Changing an antibody Fv against the ThiamineS protein of Dethiobacter alkaliphilus

The target was the ThiamineS protein from Dethiobacter alkaliphilus, or possibly one domain of it. Its site was a surface of helices and loops that mixed aromatic, aliphatic and acidic side chains. All structures and outcomes described here were computed, with binding judged from predicted complexes rather than measured.

Target sequence: MKVIRVFLHNFLDTYSGQGPETELEILDGWQVRDVLAAIGIEPEIIGVVLVNKKLADKDTEIKANDRVDLYPLFGGG

Starting Fv: VH: EVQLVESGGGLVQPGGSLRLSCAASGFTIDDYKMHWVRQAPGKGLEWVAVIIARIELTAYADSVKGRFTISADTSKNTAYLQMNSLRAEDTAVYYCARLELGISSADDYWGQGTLVTVSS VL: DIQMTQSPSSLSASVGDRVTITCRASQDISIKLAWYQQKPGKAPKLLIYSASSLQSGVPSRFSGSGSGTDFTLTISSLQPEDFATYYCQQHIGNRLTFGQGTKVEIK

Predicted structure:
Amino acid sequence: MKVIRVFLHNFLDTYSGQGPETELEILDGWQVRDVLAAIGIEPEIIGVVLVNKKLADKDTEIKANDRVDLYPLFGGG
Amino acid sequence: EVQLVESGGGLVQPGGSLRLSCAASGFTIDDYKMHWVRQAPGKGLEWVAVIIARIELTAYADSVKGRFTISADTSKNTAYLQMNSLRAEDTAVYYCARLELGISSADDYWGQGTLVTVSS
Amino acid sequence: DIQMTQSPSSLSASVGDRVTITCRASQDISIKLAWYQQKPGKAPKLLIYSASSLQSGVPSRFSGSGSGTDFTLTISSLQPEDFATYYCQQHIGNRLTFGQGTKVEIK
């Protein structure tokens, strides 16, 4: 079983219906955008992605035991 | 253009099984959330299930969990609803829908529905 | 699952009336609420998404408000084509729940 930790910053926990930290089961080859789909967050509202505390993007591949931090995009409509 | 066409509805006895199909055109179902929503005669809308085929994510309403299975065949661009252990209360028009409900834009696409009647 | 409770279940109104329909969620759903219109024999049609955003092609007499657990659909001046059944629907995460519906009838 491949699991990651996802941290949802600012309003993202309420917006997704998740707590501020959650564990997520993943499949081989998932990217950050797949994590977003699984938790029900549109990629367009995410401004900053960290994988293992390093700057990443939505196409970054996720592996078991990774830490993913997500911050919203501020501004815009 | 986006189209959804449901098929497979009909009359079935309680305890029986039926498989519904939702043939999609104008988009690739792998890229979108696909839902089944049903409506019993004279009643309100009830969400049944969702699939996100690309990530193998499914979810079900409590009323159908364990009895219904949503699936997709991306090579046929078709979603399915396998309904087992059918009960009279499953009688409804079943809609297939692609629902995109975002913060800055949204779209809804619905089929015309297929009637399932569960009666002895 | 998140339960959605609409009020009233039905109402009678005249053309030109202001109509207000409410929807309450069993837990905080942020702004993740949509409103649909449905006429007999037809699939539902999206009116409002994200609590207050008007869908393209929907008349401006329709408006939505609220966040958290309490939401409102308002029709500012009811027209003959607005006699229909209205549903709220939460869309938090990947699961959906509809309210039981509100039938708007001609007085």
């Amino acid at each position: 079983m491949k699991v990651i930790r996802v941290f949802l910053h600012n309003f993202l926990d309420t917006y997704s219906g998740q707590g501020p930290e959650t564990e997520l089961e993943i499949l081989d080859g998932w990217q950050v955008r797949d994590v977003l789909a699984a938790i029900g967050i549109e990629p367009e509202i995410i401004g900053v992605v960290l994988v293992n505390k390093k700057l990443a993007d939505k196409d970054t591949e996720i592996k078991a035991n990774d830490r993913v931090d997500l911050y919203p995009l501020f501004g815009g409509g | 253009e986006v189209q959804l066409v449901e098929s497979g509805g009909g009359l079935v006895q309680p305890g029986g099984s039926l498989r519904l199909s939702c043939a999609a055109s104008g988009f690739t179902i792998d890229d979108y959330k696909m839902h089944w929503v049903r409506q019993a005669p004279g009643k309100g809308l009830e969400w049944v299930a969702v699939i996100i085929a690309r990530i193998e994510l499914t979810a079900y309403a409590d009323s159908v969990k364990g009895r219904f299975t949503i699936s997709a065949d991306t090579s046929k661009n078709t979603a399915y609803l396998q309904m087992n252990s059918l009960r009279a209360e499953d009688t409804a028009v079943y809609y297939c829908a692609r629902l995109e409900l975002g913060i800055s834009s949204a779209d809804d696409y619905w089929g015309q529905g297929t009637l399932v009647t569960v009666s002895s | 699952d998140i339960q959605m409770t609409q009020s009233p279940s039905s109402l009678s109104a005249s053309v030109g009336d202001r109509v207000t329909i409410t929807c309450r969620a069993s837990q905080d759903i942020s702004i993740k609420l949509a409103w649909y219109q449905q006429k007999p024999g037809k699939a539902p049609k999206l009116l409002i998404y994200s609590a207050s955003s008007l869908q393209s092609g929907v008349p401006s007499r329709f408006s939505g408000s609220g966040s958290g657990t309490d939401f409102t659909l308002t029709i500012s001046s009811l027209q003959p084509e607005d006699f229909a059944t209205y549903y709220c629907q939460q869309h938090i995460g990947n699961r959906l729940t509809f309210g039981q519906g509100t039938k708007v009838e001609i007085k």

Residues are numbered sequentially along each chain. At the start, CDR-H2 lay against target L27, W30, D34, A37 and A38, while CDR-H3 reached target Y15, E42 and I45. The light chain covered target T14 through G17, and light-chain N94 hydrogen-bonded to the backbone of target A37 and A38. Each mutant was made from, and compared with, the best design so far.

The first mutant carried heavy-chain I52→W/G102→M. All told, it was predicted to bind the target much more weakly. Heavy-chain I52 had only grazed target A37, as G102 had target E42, and the mutant could not be placed reliably on the target. Both changes added bulk, perhaps more than would fit, but their effects could not be separated.

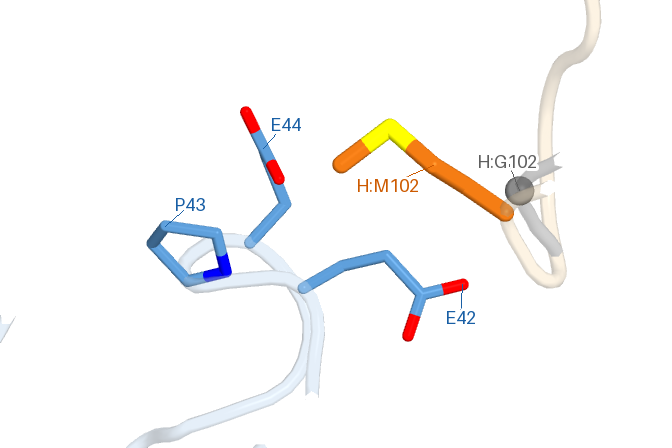
Heavy-chain G102→M is overlaid on the earlier pose near target E42, P43 and E44, with the old side chain gray, the new one orange and target residues blue. Dashes in these pictures mark polar contacts in a single prediction; the text goes by what most predictions agree on, which may be fewer bonds.

As a result of light-chain S30→H, in CDR-L1, predicted affinity rose sharply. Serine had simply rested against target T14 and Y15. Histidine kept the packing on Y15 and added hydrogen bonds to T14 and the Y15 backbone. Its ring offers both a flat face and polar nitrogens, which plausibly suited this partly aromatic, partly polar patch. This mutant became the best design so far.

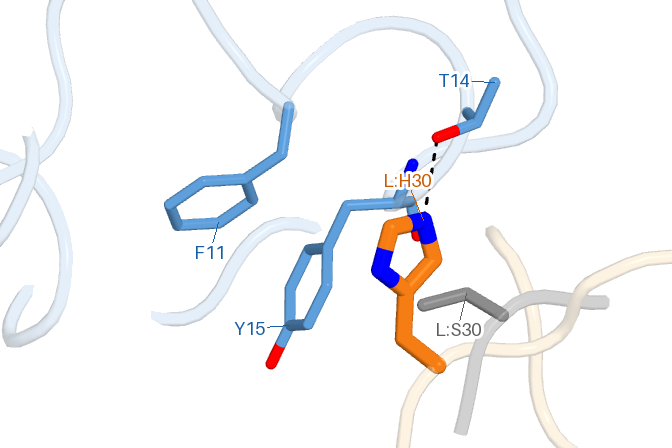
Light-chain S30→H is shown with target F11, T14 and Y15.

With light-chain I92→N, in CDR-L3, engagement with the target likely faded greatly in the prediction. Isoleucine had packed against target Y15 and S16, whereas the asparagine mutant had no dependable placement. A polar amide may have been a poor substitute for hydrocarbon beside the tyrosine ring.

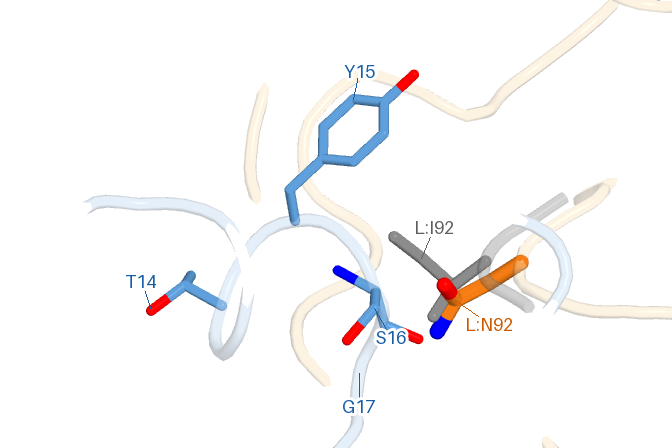
Light-chain I92→N is shown with target T14, Y15, S16 and G17.

Overall, the light-chain I92→T mutant was expected to bind more weakly. Threonine still met target Y15 but no longer S16, and light-chain H30 lost its hydrogen bond to target T14. New contacts, from light-chain D28 to target T14 and from the heavy-chain I103 backbone to target E42, did not compensate. Threonine is branched like isoleucine but smaller and more polar, so it probably filled the space less well.

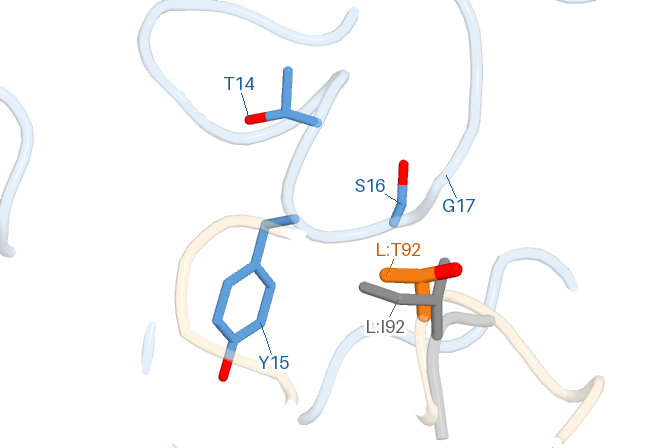
Light-chain I92→T is shown with target T14, Y15, S16 and G17.

Following light-chain G93→S, computed affinity fell steeply. The glycine had brushed target Y15, S16, I39 and G40, and with serine there was no reliable model of the complex. Glycine can sit in tight spaces and adopt backbone angles that other residues resist, and either property may have mattered here.

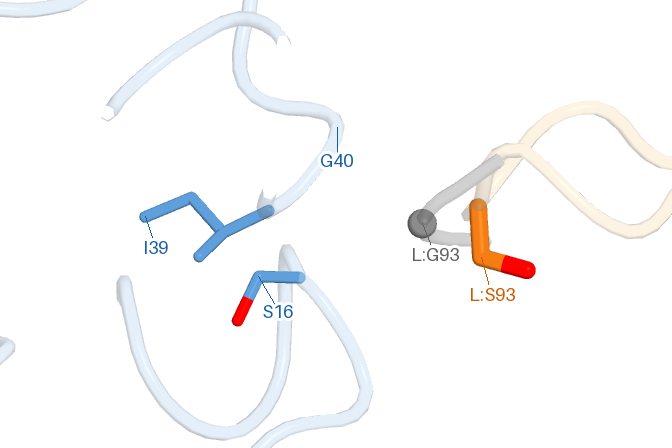
Light-chain G93→S is shown with target S16, I39 and G40.

For heavy-chain I55→M/light-chain G93→Q, modelled engagement likely weakened a great deal. Heavy-chain I55, in CDR-H2, had lain against target W30, D34, A37 and A38, but the mutant's position on the target was uncertain. Replacing the glycine had already been costly by itself, so this result said little about methionine.

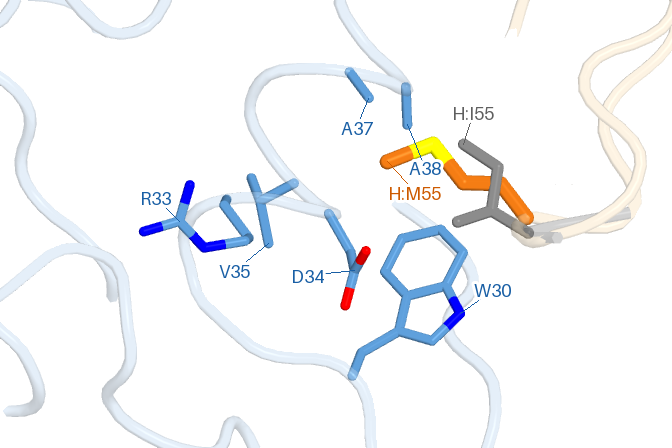
Heavy-chain I55→M is overlaid on the earlier pose near target W30, D34, A37 and A38.

Taken as a whole, the light-chain H30→N mutant was predicted to bind far more weakly. Asparagine stayed against target Y15 but formed neither the hydrogen bond to T14 nor the one to the Y15 backbone. Contacts gained by heavy-chain I103 with target E42 and light-chain I92 with target G17 did not offset the loss. Polar groups alone were evidently not enough to replace histidine.

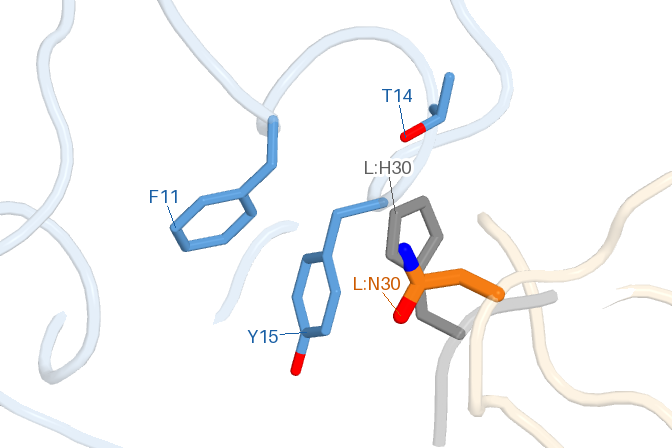
Light-chain H30→N is shown with target F11, T14 and Y15.

After light-chain H30→V, predicted affinity roughly held. Valine gave up histidine's hydrogen bonds but packed against both target T14 and Y15. Light-chain D28 also came against T14, while light-chain K32 lost a salt bridge to target E42. Nonpolar packing could apparently stand in for hydrogen bonding, although the contacts did not fully explain why valine fared so much better than asparagine. With no gain, histidine stayed.

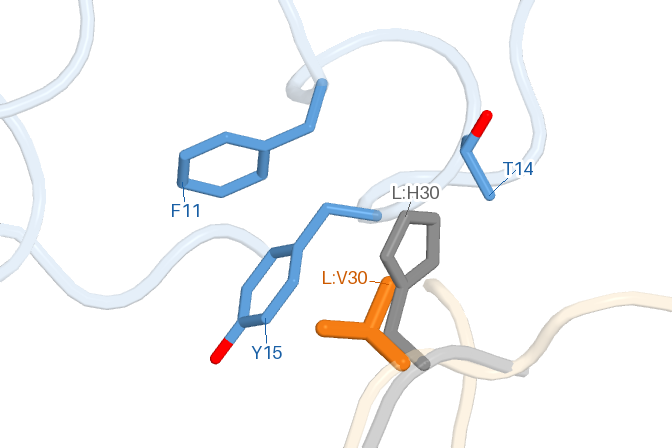
Light-chain H30→V is shown with target F11, T14 and Y15.

The light-chain K32→W/I92→V mutant's engagement likely lessened in the model. Lysine had packed on target Y15, hydrogen-bonded to the G40 backbone and paired with E42. Tryptophan instead lay against target F11, Y15 and I45 and hydrogen-bonded to T14, while valine kept Y15 but lost S16. Heavy-chain I103 and S104 gained hydrogen bonds to target E44, but light-chain H30 lost its bond to T14 and its packing on Y15. The large indole may have displaced the histidine, though the shorter valine could also have contributed.

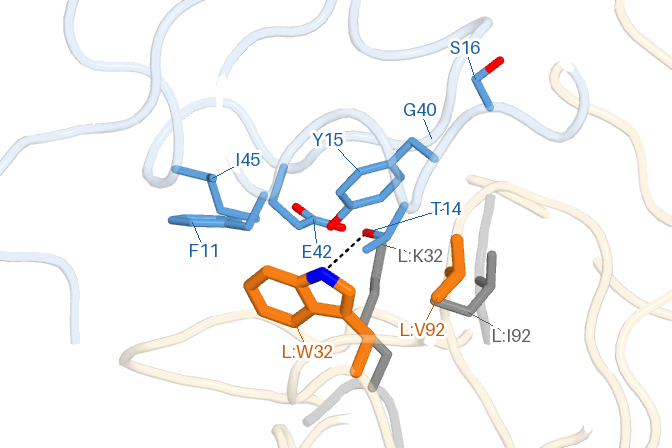
Light-chain K32→W/I92→V is shown with target F11, T14, Y15, S16, G40, E42 and I45.

On balance, the heavy-chain R54→L mutant was expected to bind much more weakly. Arginine had formed a salt bridge from CDR-H2 to target D34, whereas leucine made no lasting contact with the target. Shorter and uncharged, it could not pair with the carboxylate, which suggested that this bridge was an important anchor.

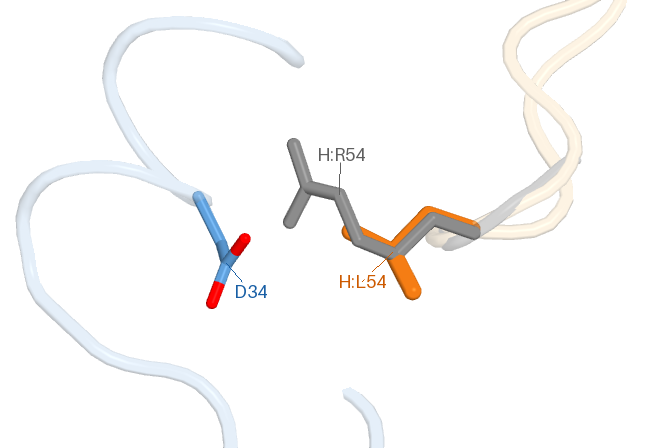
Heavy-chain R54→L is shown with target D34.

As a result of light-chain H30→S/G93→N, modelled affinity dropped greatly. The restored serine only skimmed target T14 and Y15, and asparagine found no stable partner. Light-chain I92 gained packing on target G17, to no net benefit. Serine at position 30 and loss of the glycine had each been unfavorable separately, so both probably contributed.

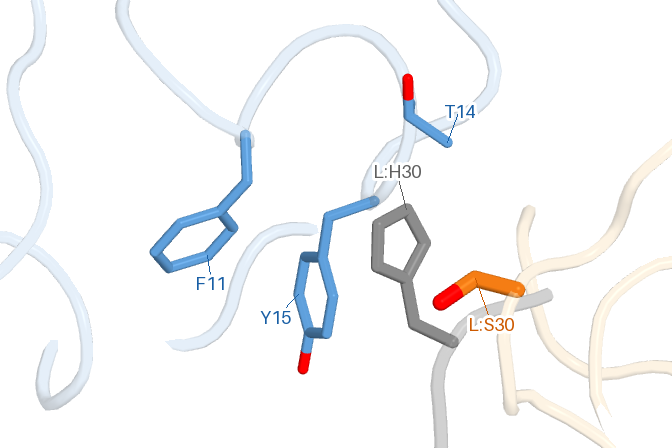
Light-chain H30→S is shown with target F11, T14 and Y15.

With heavy-chain E56→W/light-chain H30→F, predicted engagement likely declined sharply. Tryptophan lay against target L27, as glutamate had. Phenylalanine packed on target F11, T14 and Y15 but could not make histidine's hydrogen bonds. Light-chain K32 traded its links to target G40 and E42 for a bond to the Y15 backbone, light-chain I92 shifted from target Y15 to G17, and the heavy-chain I103 backbone bonded to target E42. This rearrangement may have been costly, but neither change could be singled out.

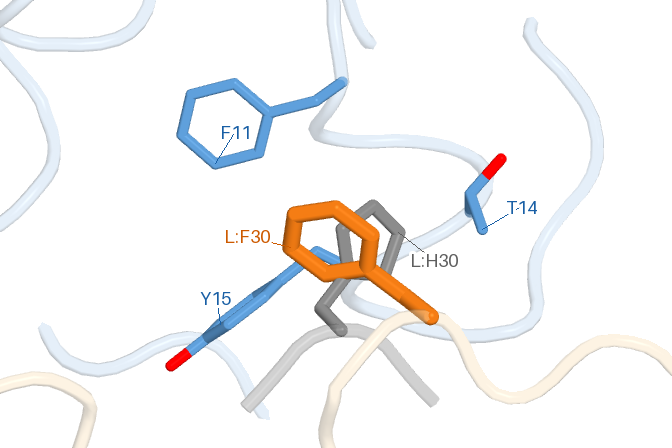
Light-chain H30→F is shown with target F11, T14 and Y15.

All told, the heavy-chain I55→L mutant was predicted to bind more strongly. Leucine met the same target residues as isoleucine, namely W30, D34, A37 and A38, so the contacts did not explain the gain. It branches farther from the backbone and may have fitted this largely nonpolar surface more comfortably. The change was kept in the best design so far.

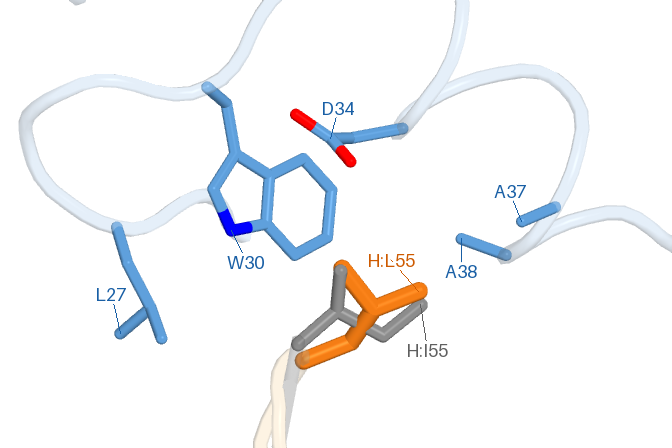
Heavy-chain I55→L is shown with target L27, W30, D34, A37 and A38.

Following light-chain I31→N, computed affinity stayed about level. Isoleucine had made no persistent contact with the target, and asparagine only grazed target Y15. This CDR-L1 position seemed too peripheral for the shift in polarity to matter, and the change was not carried forward.

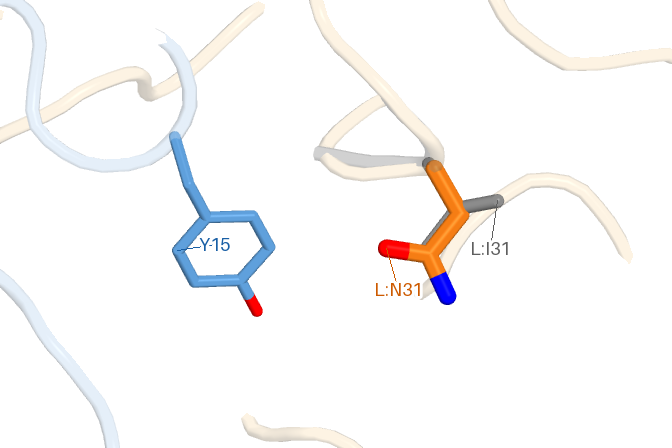
Light-chain I31→N is shown with target Y15.

The heavy-chain Y32→H/L57→V mutant's engagement likely intensified in the prediction. Position 32, in CDR-H1, had no sustained target contact with either residue. At position 57, leucine had packed on target A38, while valine met both A38 and W30. Heavy-chain I52 settled against target A37, and heavy-chain L55 gave up A37 and A38. The smaller valine may have let CDR-H2 repack, but an indirect effect of the histidine could not be excluded. Both changes were kept.

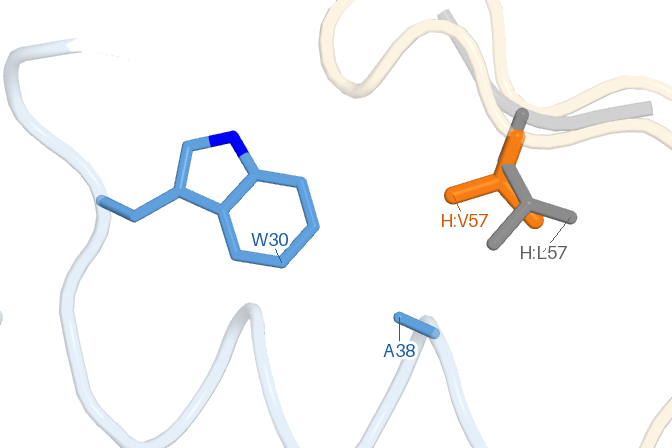
Heavy-chain L57→V is shown with target W30 and A38.

That mutant was the best design overall, combining light-chain S30→H with heavy-chain Y32→H/I55→L/L57→V. It had a confidently modelled interface and was predicted to bind far more strongly than the starting Fv.

Final Fv: VH: EVQLVESGGGLVQPGGSLRLSCAASGFTIDDHKMHWVRQAPGKGLEWVAVIIARLEVTAYADSVKGRFTISADTSKNTAYLQMNSLRAEDTAVYYCARLELGISSADDYWGQGTLVTVSS VL: DIQMTQSPSSLSASVGDRVTITCRASQDIHIKLAWYQQKPGKAPKLLIYSASSLQSGVPSRFSGSGSGTDFTLTISSLQPEDFATYYCQQHIGNRLTFGQGTKVEIK

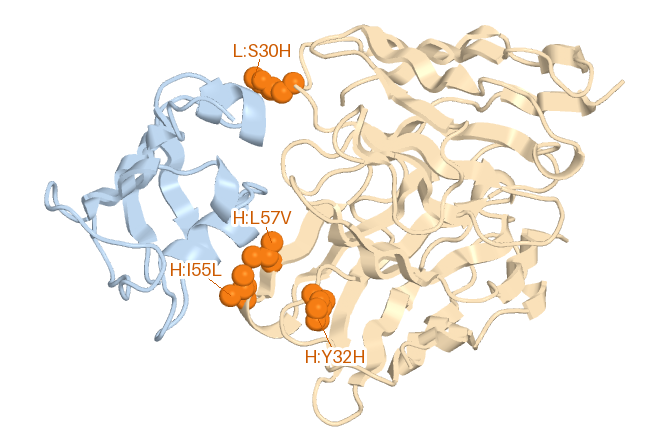
The whole final complex is shown with the target pale blue, the binder pale orange and the side chains that differ from the start as orange spheres.

Around target T14 and Y15, the predictions favored histidine at light-chain 30 for combined packing and hydrogen bonding, with valine a comparable alternative and serine or asparagine much poorer. They favored isoleucine over smaller or more polar residues at light-chain 92, and glycine at light-chain 93, since every mutant that replaced it fared far worse. The target's acidic residues were best met by positive charges: arginine at heavy-chain 54 for target D34 and, less certainly, lysine at light-chain 32 for target E42.

Over target W30, A37 and A38, the predictions favored medium-sized aliphatic side chains, with leucine at heavy-chain 55 and, as part of a paired change, valine at heavy-chain 57. Heavy-chain I103 and light-chain N94 also contacted the target in the final model but were never varied. The changes to avoid were those that removed the charge facing target D34, replaced the CDR-L3 glycine or made light-chain 92 polar. Large aromatics also called for caution, as every mutant that introduced tryptophan or phenylalanine was predicted to bind more weakly, though each carried a second change.